Substitutions in a nanobody designed against a Robbsia andropogonis thioesterase

Target sequence: MDAYGHVNNSMYFVYMDQLRILWLESLGLQRPVGQGPAVVNAFMNYRRQLIYPADIICTLYAKPPGRSSMNTRFDVRRQDQPDVVVSDGGATVVWTDYALGQSVPLPDALRARLPAPLA

Starting nanobody: QVQLVESGGGSVQAGGSLRLSCAASGQTYRIVAMGWFRQAPGKEREGVAALRIRTGSTYYADSVKGRFTVSLDNAKNTVYLQMNSLKPEDTALYYCAATGLRIGGGYVTLNTRYWGQGTQVTVSA

Predicted complex (target, then binder):
């Protein structure tokens, strides 16, 4: 990673992953040993080139969850042009028992921080 | 809201040392990284040193590596920049900067910019 070089397309996935990790850590979840998030898909739309160095605003949004899954959306904006989306994307995350390779329900504490499910 | 107040700037002869301080106030638990940037007249602002609060990981620009040390005093919510073996090329306005996390209902936002007002460092030959 070049902190002072050019930003390339793979950096946006890094930003999205880092923000999700920071968010989950901020919730202070008590996680059973061997259970945690697994990203099962991710996508990114590159709308404009971001020339480094740049001050940015990255936002992760959670959509209403499923039983074991949550869909997230992500955007990146320049701090000096906050109305212009530079990139947007998302990821689907499934709470997983890593030893069994099986999905498990989202922790209650995480579910409580997500929007209510739609009917 | 995070407020950053720098101190410790001044004038010193080449080879000398200075210690900059940056006191953070407000919602400091939302800060994920702090660092120092500098801007000399006629030049672009450049990163000098940074520290990730959660891990303690540090970063230094090549031009200051081995001479400058960034550190955290958790008891005082203060980040320091110890500058040793100062050179005239280190003359600049030094800014404390922080990266902050804002968490709302169902979203989280990372903002890379909270800035202090700056403190002048002048190194004479």
């Amino acid at each position: 990673m070049d902190a002072y070089g050019h930003v390339n397309n793979s950096m946006y996935f890094v930003y999205m992953d880092q923000l999700r990790i920071l968010w989950l850590e901020s919730l202070g979840l008590q996680r059973p040993v061997g259970q945690g998030p697994a990203v099962v898909n991710a996508f990114m739309n590159y709308r404009r080139q971001l020339i480094y160095p740049a001050d940015i605003i990255c936002t992760l949004y959670a959509k209403p969850p499923g039983r074991s899954s949550m869909n997230t959306r992500f955007d990146v904006r320049r701090q000096d042009q906050p109305d212009v989306v530079v990139s947007d994307g998302g990821a689907t995350v499934v709470w997983t028992d890593y030893a069994l390779g099986q999905s498990v329900p989202l922790p209650d504490a995480l579910r409580a921080r997500l929007p209510a499910p739609l009917a | 809201q995070v407020q950053l107040v720098e101190s410790g700037g001044g004038s010193v002869q080449a080879g000398g040392s200075l210690r900059l301080s940056c006191a953070a106030s407000g919602q400091t638990y939302r800060i994920v990284a702090m660092g120092w940037f500098r801007q000399a007249p006629g030049k672009e602002r450049e990163g000098v040193a940074a520290l990730r609060i959660r891990t303690g990981s540090t970063y230094y620009a090549d031009s200051v590596k081995g001479r400058f040390t960034v550190s955290l005093d958790n008891a005082k919510n203060t980040v320091y920049l110890q500058m040793n073996s100062l050179k005239p090329e280190d003359t600049a306005l030094y800014y404390c900067a922080a990266t902050g996390l804002r968490i709302g209902g169902g979203y989280v936002t990372l903002n890379t910019r909270y800035w202090g007002q700056g403190t002048q460092v002048t190194v004479s030959a």

The site on the thioesterase comprised a strand running from Ile56 to Ala62, the helical residues Leu19, Leu22, Trp23, Ser26 and Arg113, and loop residues including Ala54, Asp55 and Gln79. The starting nanobody's CDR3 lay along that strand, with its Gly106, Val108, Leu110 and Thr112 pairing backbone to backbone with target Ala62, Leu60, Cys58 and Ile56, respectively. Numbering is sequential along each chain and follows no antibody scheme.

All structures and binding effects came from computation, not experiment. Every substitution was in the nanobody, and each mutant was built on and compared with the reference, the best design up to that point.

Gly106→Met/Arg113→Tyr was a much poorer predicted binder. Gly106 had made backbone hydrogen bonds with target Ala62 and Arg113, while the nanobody's own Arg113 had rested against target Asp55. The mutant could not be placed reliably. A side chain at 106 may have crowded the backbone pairing, or the lost positive charge near Asp55 may have mattered.

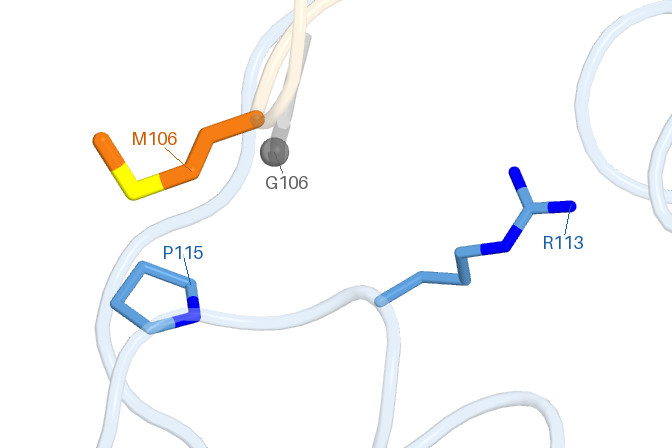
Gly106→Met beside target Arg113 and Pro115, with the old side chain gray, the new one orange and target residues blue, as in all close-ups. These views use one predicted model apiece and draw its polar contacts as dashes; the text follows the consensus of the predictions, so the two can differ.

With Leu110→Tyr/Arg113→His, predicted binding was far weaker. Leu110 had packed against target Leu19 while its backbone paired with Cys58. No dependable complex emerged. Tyrosine may have been too large for this hydrophobic spot, although the shorter, mostly neutral histidine near target Asp55 could also have contributed.

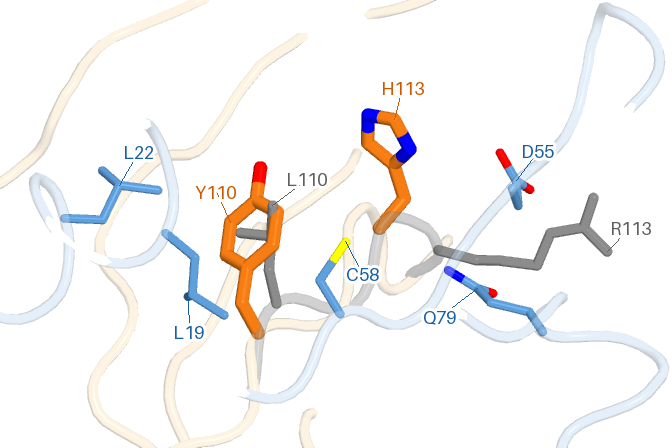
Leu110→Tyr/Arg113→His with target Leu19, Leu22, Asp55, Cys58 and Gln79.

Tyr59→Phe/Leu101→Gln/Val108→Trp also weakened predicted binding greatly, leaving the orientation uncertain. Nanobody Tyr59 had only grazed target Tyr4, and Leu101 had brushed Leu19, Leu22 and Ser26. Val108, however, had sat against target Leu19, Trp23 and Leu60, so crowding by the large indole ring was a plausible, though unisolated, cause.

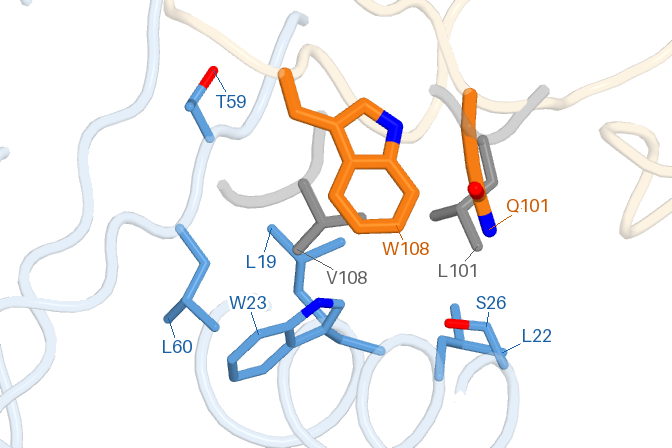
Val108→Trp and Leu101→Gln, laid onto the earlier design's pose, with target Leu19, Leu22, Trp23 and Leu60.

Val32→Leu/Val108→Ala was a better predicted binder and became the reference. Ala108 kept the backbone pairing with target Leu60 and the packing on Trp23, but gave up valine's other packing. In CDR1, Leu32 lightly touched target Leu22, whereas valine had made no steady contact, and nanobody Ile103 now packed against target Ser26. The smaller residue at 108 may have let CDR3 settle more comfortably, but Leu32 could have shared the credit.

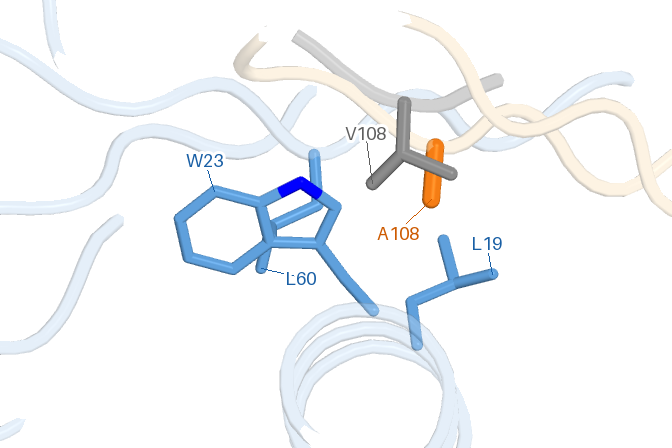
Val108→Ala with target Leu19, Trp23 and Leu60.

Arg30→Asn/Leu110→Ile gave far weaker predicted binding and no trustworthy model of the complex. Arg30 had merely skimmed target Ser26, whereas Leu110 had engaged Leu19 and Cys58. Isoleucine is as hydrophobic as leucine but branches closer to the backbone, so if position 110 was responsible, shape mattered as well as hydrophobicity.

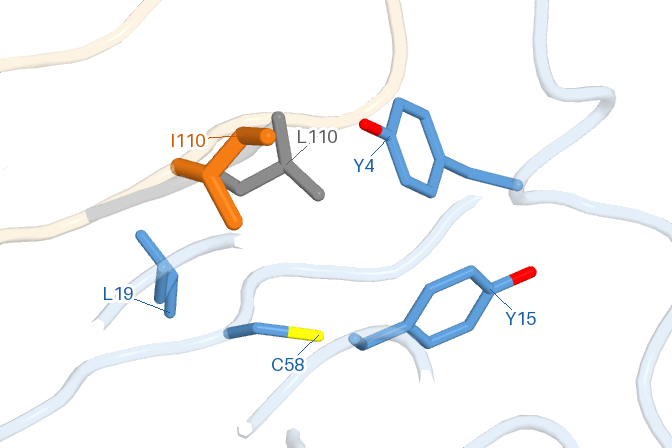
Leu110→Ile with target Tyr4, Tyr15, Leu19 and Cys58.

The Thr112→Tyr/Arg113→Lys mutant was a much poorer predicted binder. Thr112 had packed on target Ile56 and hydrogen-bonded to its backbone through both main chain and side chain. Nanobody Arg113 had contacted target Asp55 and, through its backbone, Gln79. Although lysine preserved the charge, the mutant found no reliable position, perhaps because tyrosine could not reproduce threonine's short-range hydrogen bond.

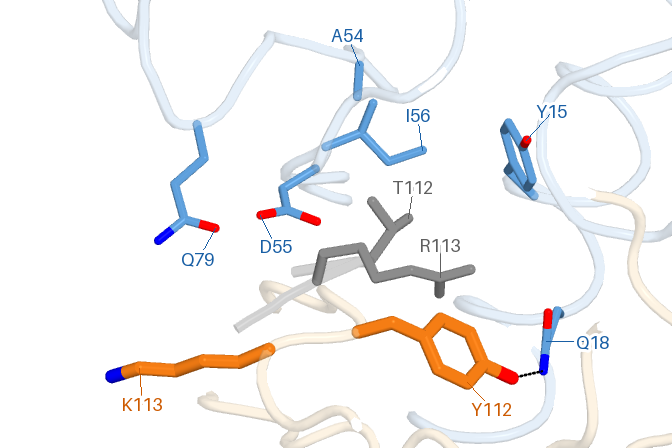
Thr112→Tyr/Arg113→Lys with target Ala54, Asp55, Ile56 and Gln79.

For Leu101→Ile/Ala108→Val, predicted binding fell sharply and the binding mode was unresolved. In the reference, Leu101 packed on target Leu22 and Ala108 on Trp23. The result was consistent with a preference for alanine at 108, but valine had been accommodated in the starting design, so the altered branching at 101 may have contributed too.

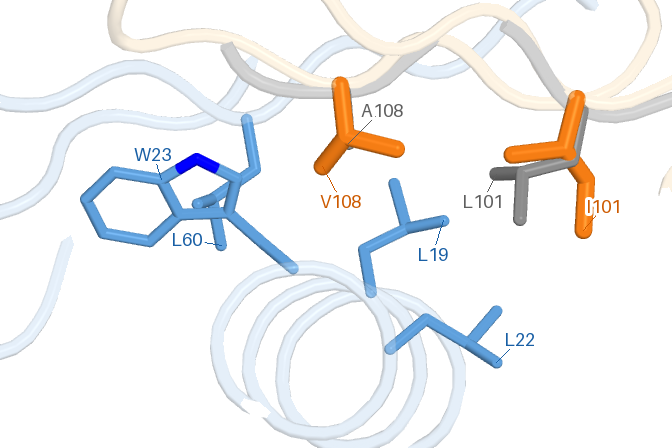
Ala108→Val and Leu101→Ile with target Leu19, Leu22, Trp23 and Leu60.

Leu101→Trp/Tyr107→Leu produced a far poorer predicted binder. It replaced the side chains that had packed on target Leu22 and Tyr61, respectively, and could not be positioned with confidence. Tryptophan may have been too bulky against the helix, and leucine may have fitted poorly beside Tyr61.

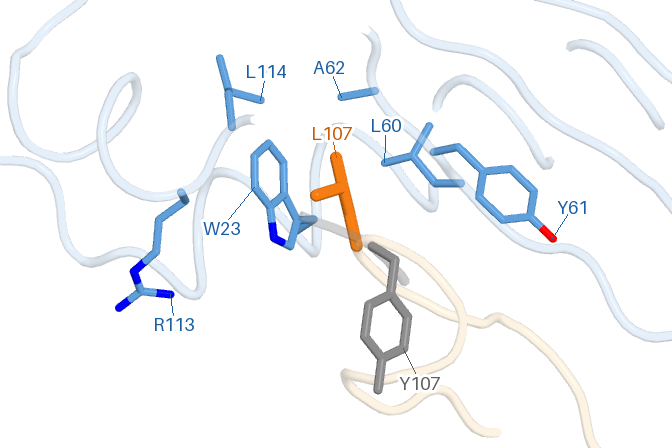
Tyr107→Leu with target Trp23, Leu60, Tyr61 and Ala62.

Predicted binding of Tyr107→Met/Thr109→Ser was weaker than that of the reference. Met107 still packed on target Tyr61, and Ser109 retained the hydrogen bond to target Thr59 while also packing against it. These contacts did not explain the decline. One possibility was that serine favors an extended strand less than threonine does.

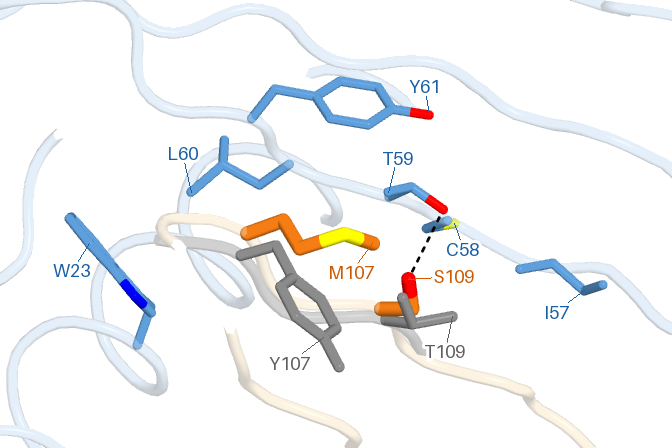
Tyr107→Met/Thr109→Ser with target Thr59, Leu60 and Tyr61.

Gly106→Val/Thr112→Asn was a much poorer predicted binder. Val106 kept the backbone bond to target Ala62 and added packing on Leu114 and Pro115. Asn112 preserved the interactions with target Ile56, hydrogen-bonded to Gln79 and the Ala54 backbone, and packed on Asp55. Nanobody Arg113 exchanged its packing on Asp55 for a salt bridge. The added contacts did not account for the loss, which may have reflected strain from replacing a flexible glycine.

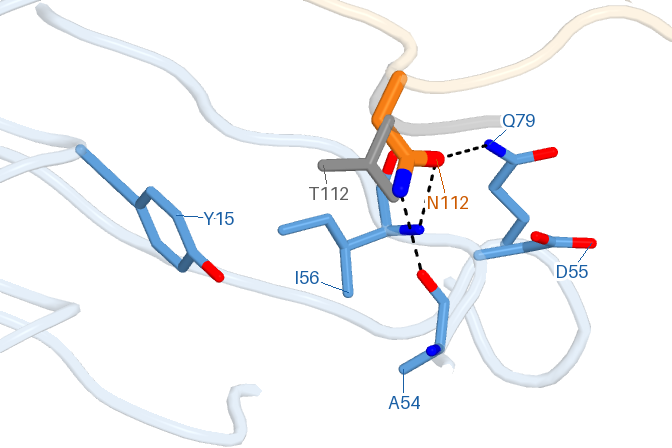
Thr112→Asn with target Tyr15, Ala54, Asp55, Ile56 and Gln79.

Gly104→Tyr/Thr112→Phe led to far weaker predicted binding, with no settled arrangement on the target. Gly104 had lain just within reach of target Trp23, and a ring there may have distorted the loop. Phenylalanine at 112 added bulk and could not supply the side-chain hydrogen bond to the target Ile56 backbone.

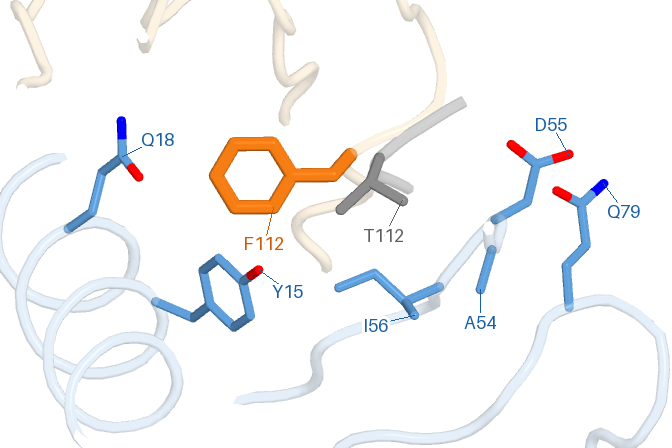
Thr112→Phe with target Tyr15, Gln18, Asp55 and Ile56.

With Thr112→Gln/Arg113→Glu, predicted binding was again much weaker, and the complex could not be modelled reliably. Glutamine was polar but perhaps too long to bond with the target Ile56 backbone as threonine had. Glutamate put a negative charge where arginine had met target Asp55, making repulsion another possible cause.

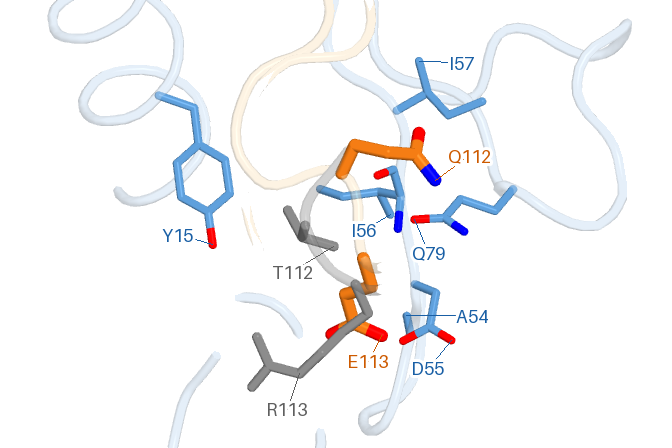
Thr112→Gln/Arg113→Glu, laid onto the earlier design's pose, with target Asp55, Ile56 and Gln79.

Tyr107→Lys/Asn111→Val showed stronger predicted binding and was carried forward as the reference. Lys107 packed on target Thr59, whereas tyrosine had packed on Tyr61. Val111, like the asparagine before it, only brushed target Ile56, Ile57 and Gln79. Nanobody Thr112 gained a hydrogen bond to Gln79, while Gly106 lost its backbone bond to Ala62. Valine's preference for strands may have steadied the paired segment, but the two substitutions were not separated.

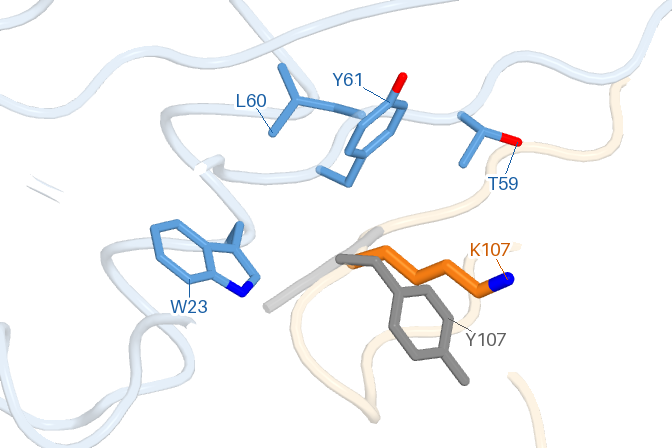
Tyr107→Lys with target Trp23, Thr59, Leu60 and Tyr61.

Arg102→Tyr/Ile103→Val left predicted binding essentially unchanged, and the reference was kept. Neither residue at 102 made a steady contact with the target. Val103 stayed against target Ser26 but lacked isoleucine's packing on Trp23, while nanobody Leu32 now packed on target Leu22. These small changes may have offset one another.

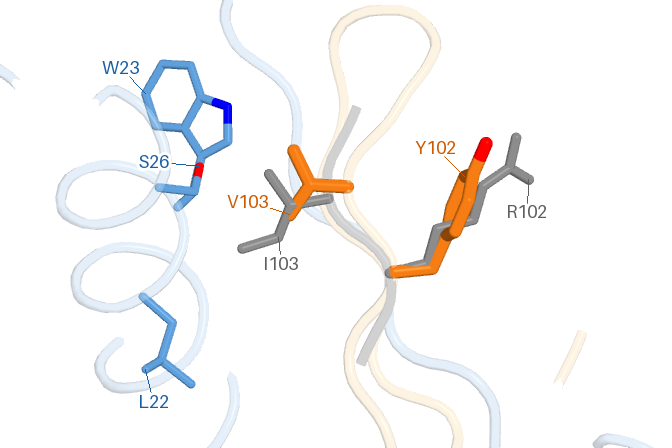
Arg102→Tyr/Ile103→Val with target Leu22, Trp23 and Ser26.

Thr28→Gly/Ile103→Val/Thr112→Asn was a better predicted binder and replaced the reference. Position 28 had no steady target contact before or after, and Val103 again kept Ser26 while releasing Trp23. Asn112 maintained threonine's interactions with target Ile56 and Gln79, adding a hydrogen bond to the Ala54 backbone and packing on Asp55. Nanobody Gly106 regained its bond to Ala62, and framework Trp115 took over from Arg113 in packing on target Asp55.

Asparagine's short amide, able to both donate and accept hydrogen bonds, appeared well suited to this polar pocket, although its effect was not isolated. Its presence here suggested that Val106 had been the liability in Gly106→Val/Thr112→Asn, allowing that the two backgrounds differed.

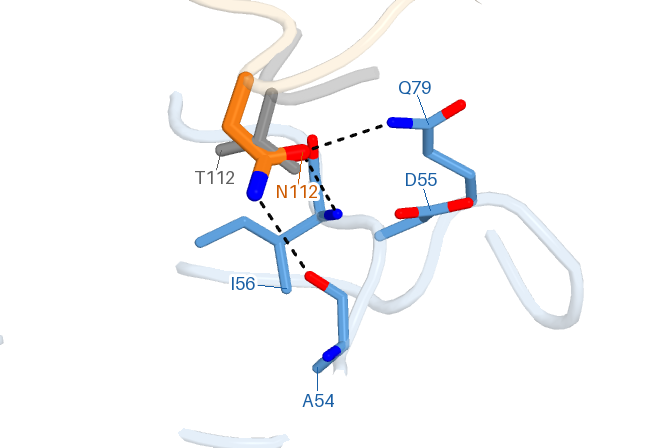
Thr112→Asn with target Ala54, Asp55, Ile56 and Gln79.

This last mutant was the best design overall, with a confidently modelled interface and far stronger predicted binding than the starting nanobody. It carried Thr28→Gly/Val32→Leu/Ile103→Val/Tyr107→Lys/Val108→Ala/Asn111→Val/Thr112→Asn.

Final nanobody: QVQLVESGGGSVQAGGSLRLSCAASGQGYRILAMGWFRQAPGKEREGVAALRIRTGSTYYADSVKGRFTVSLDNAKNTVYLQMNSLKPEDTALYYCAATGLRVGGGKATLVNRYWGQGTQVTVSA

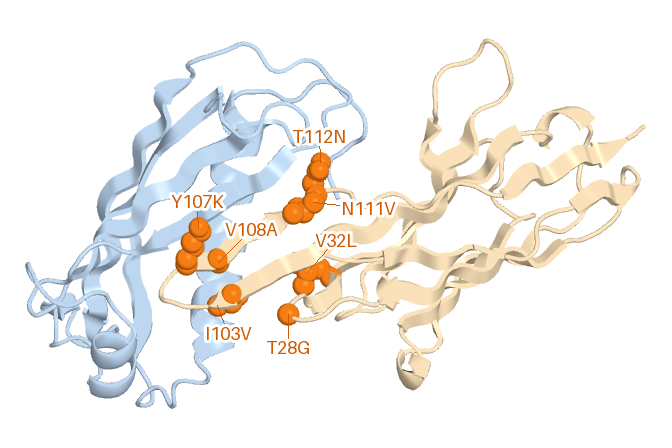
The whole final complex, with the target pale blue, the nanobody pale orange and side chains that differ from the start shown as orange spheres.

Overall, the predictions favored a CDR3 that paired as a strand with target Ala62, Leu60, Cys58 and Ile56 through nanobody positions 106, 108, 110 and 112. The preferred side chains there were modest in size: glycine at 106, alanine at 108 against target Leu19 and Trp23, leucine at 110 against Leu19, and a short polar residue at 112, with asparagine reaching Ala54, Asp55, Ile56 and Gln79. Between them, the best design placed Lys107 against target Thr59 and Tyr61 and Val111 against Ile57, and retained Thr109. On the flanks, nanobody Val103 met target Ser26, Arg113 bonded to Gln79 through its backbone, and Trp115 packed on and hydrogen-bonded to Asp55.

The predictions disfavored mutants that put aromatic rings at nanobody positions 104, 108, 110 or 112, or that replaced Leu101, Gly106, Leu110 or Arg113, even conservatively. Because substitutions were always made together, these preferences remained inferences. They pointed to preserving the backbone pairing with compact, well-fitted side chains, since extra contacts alone did not ensure stronger predicted binding.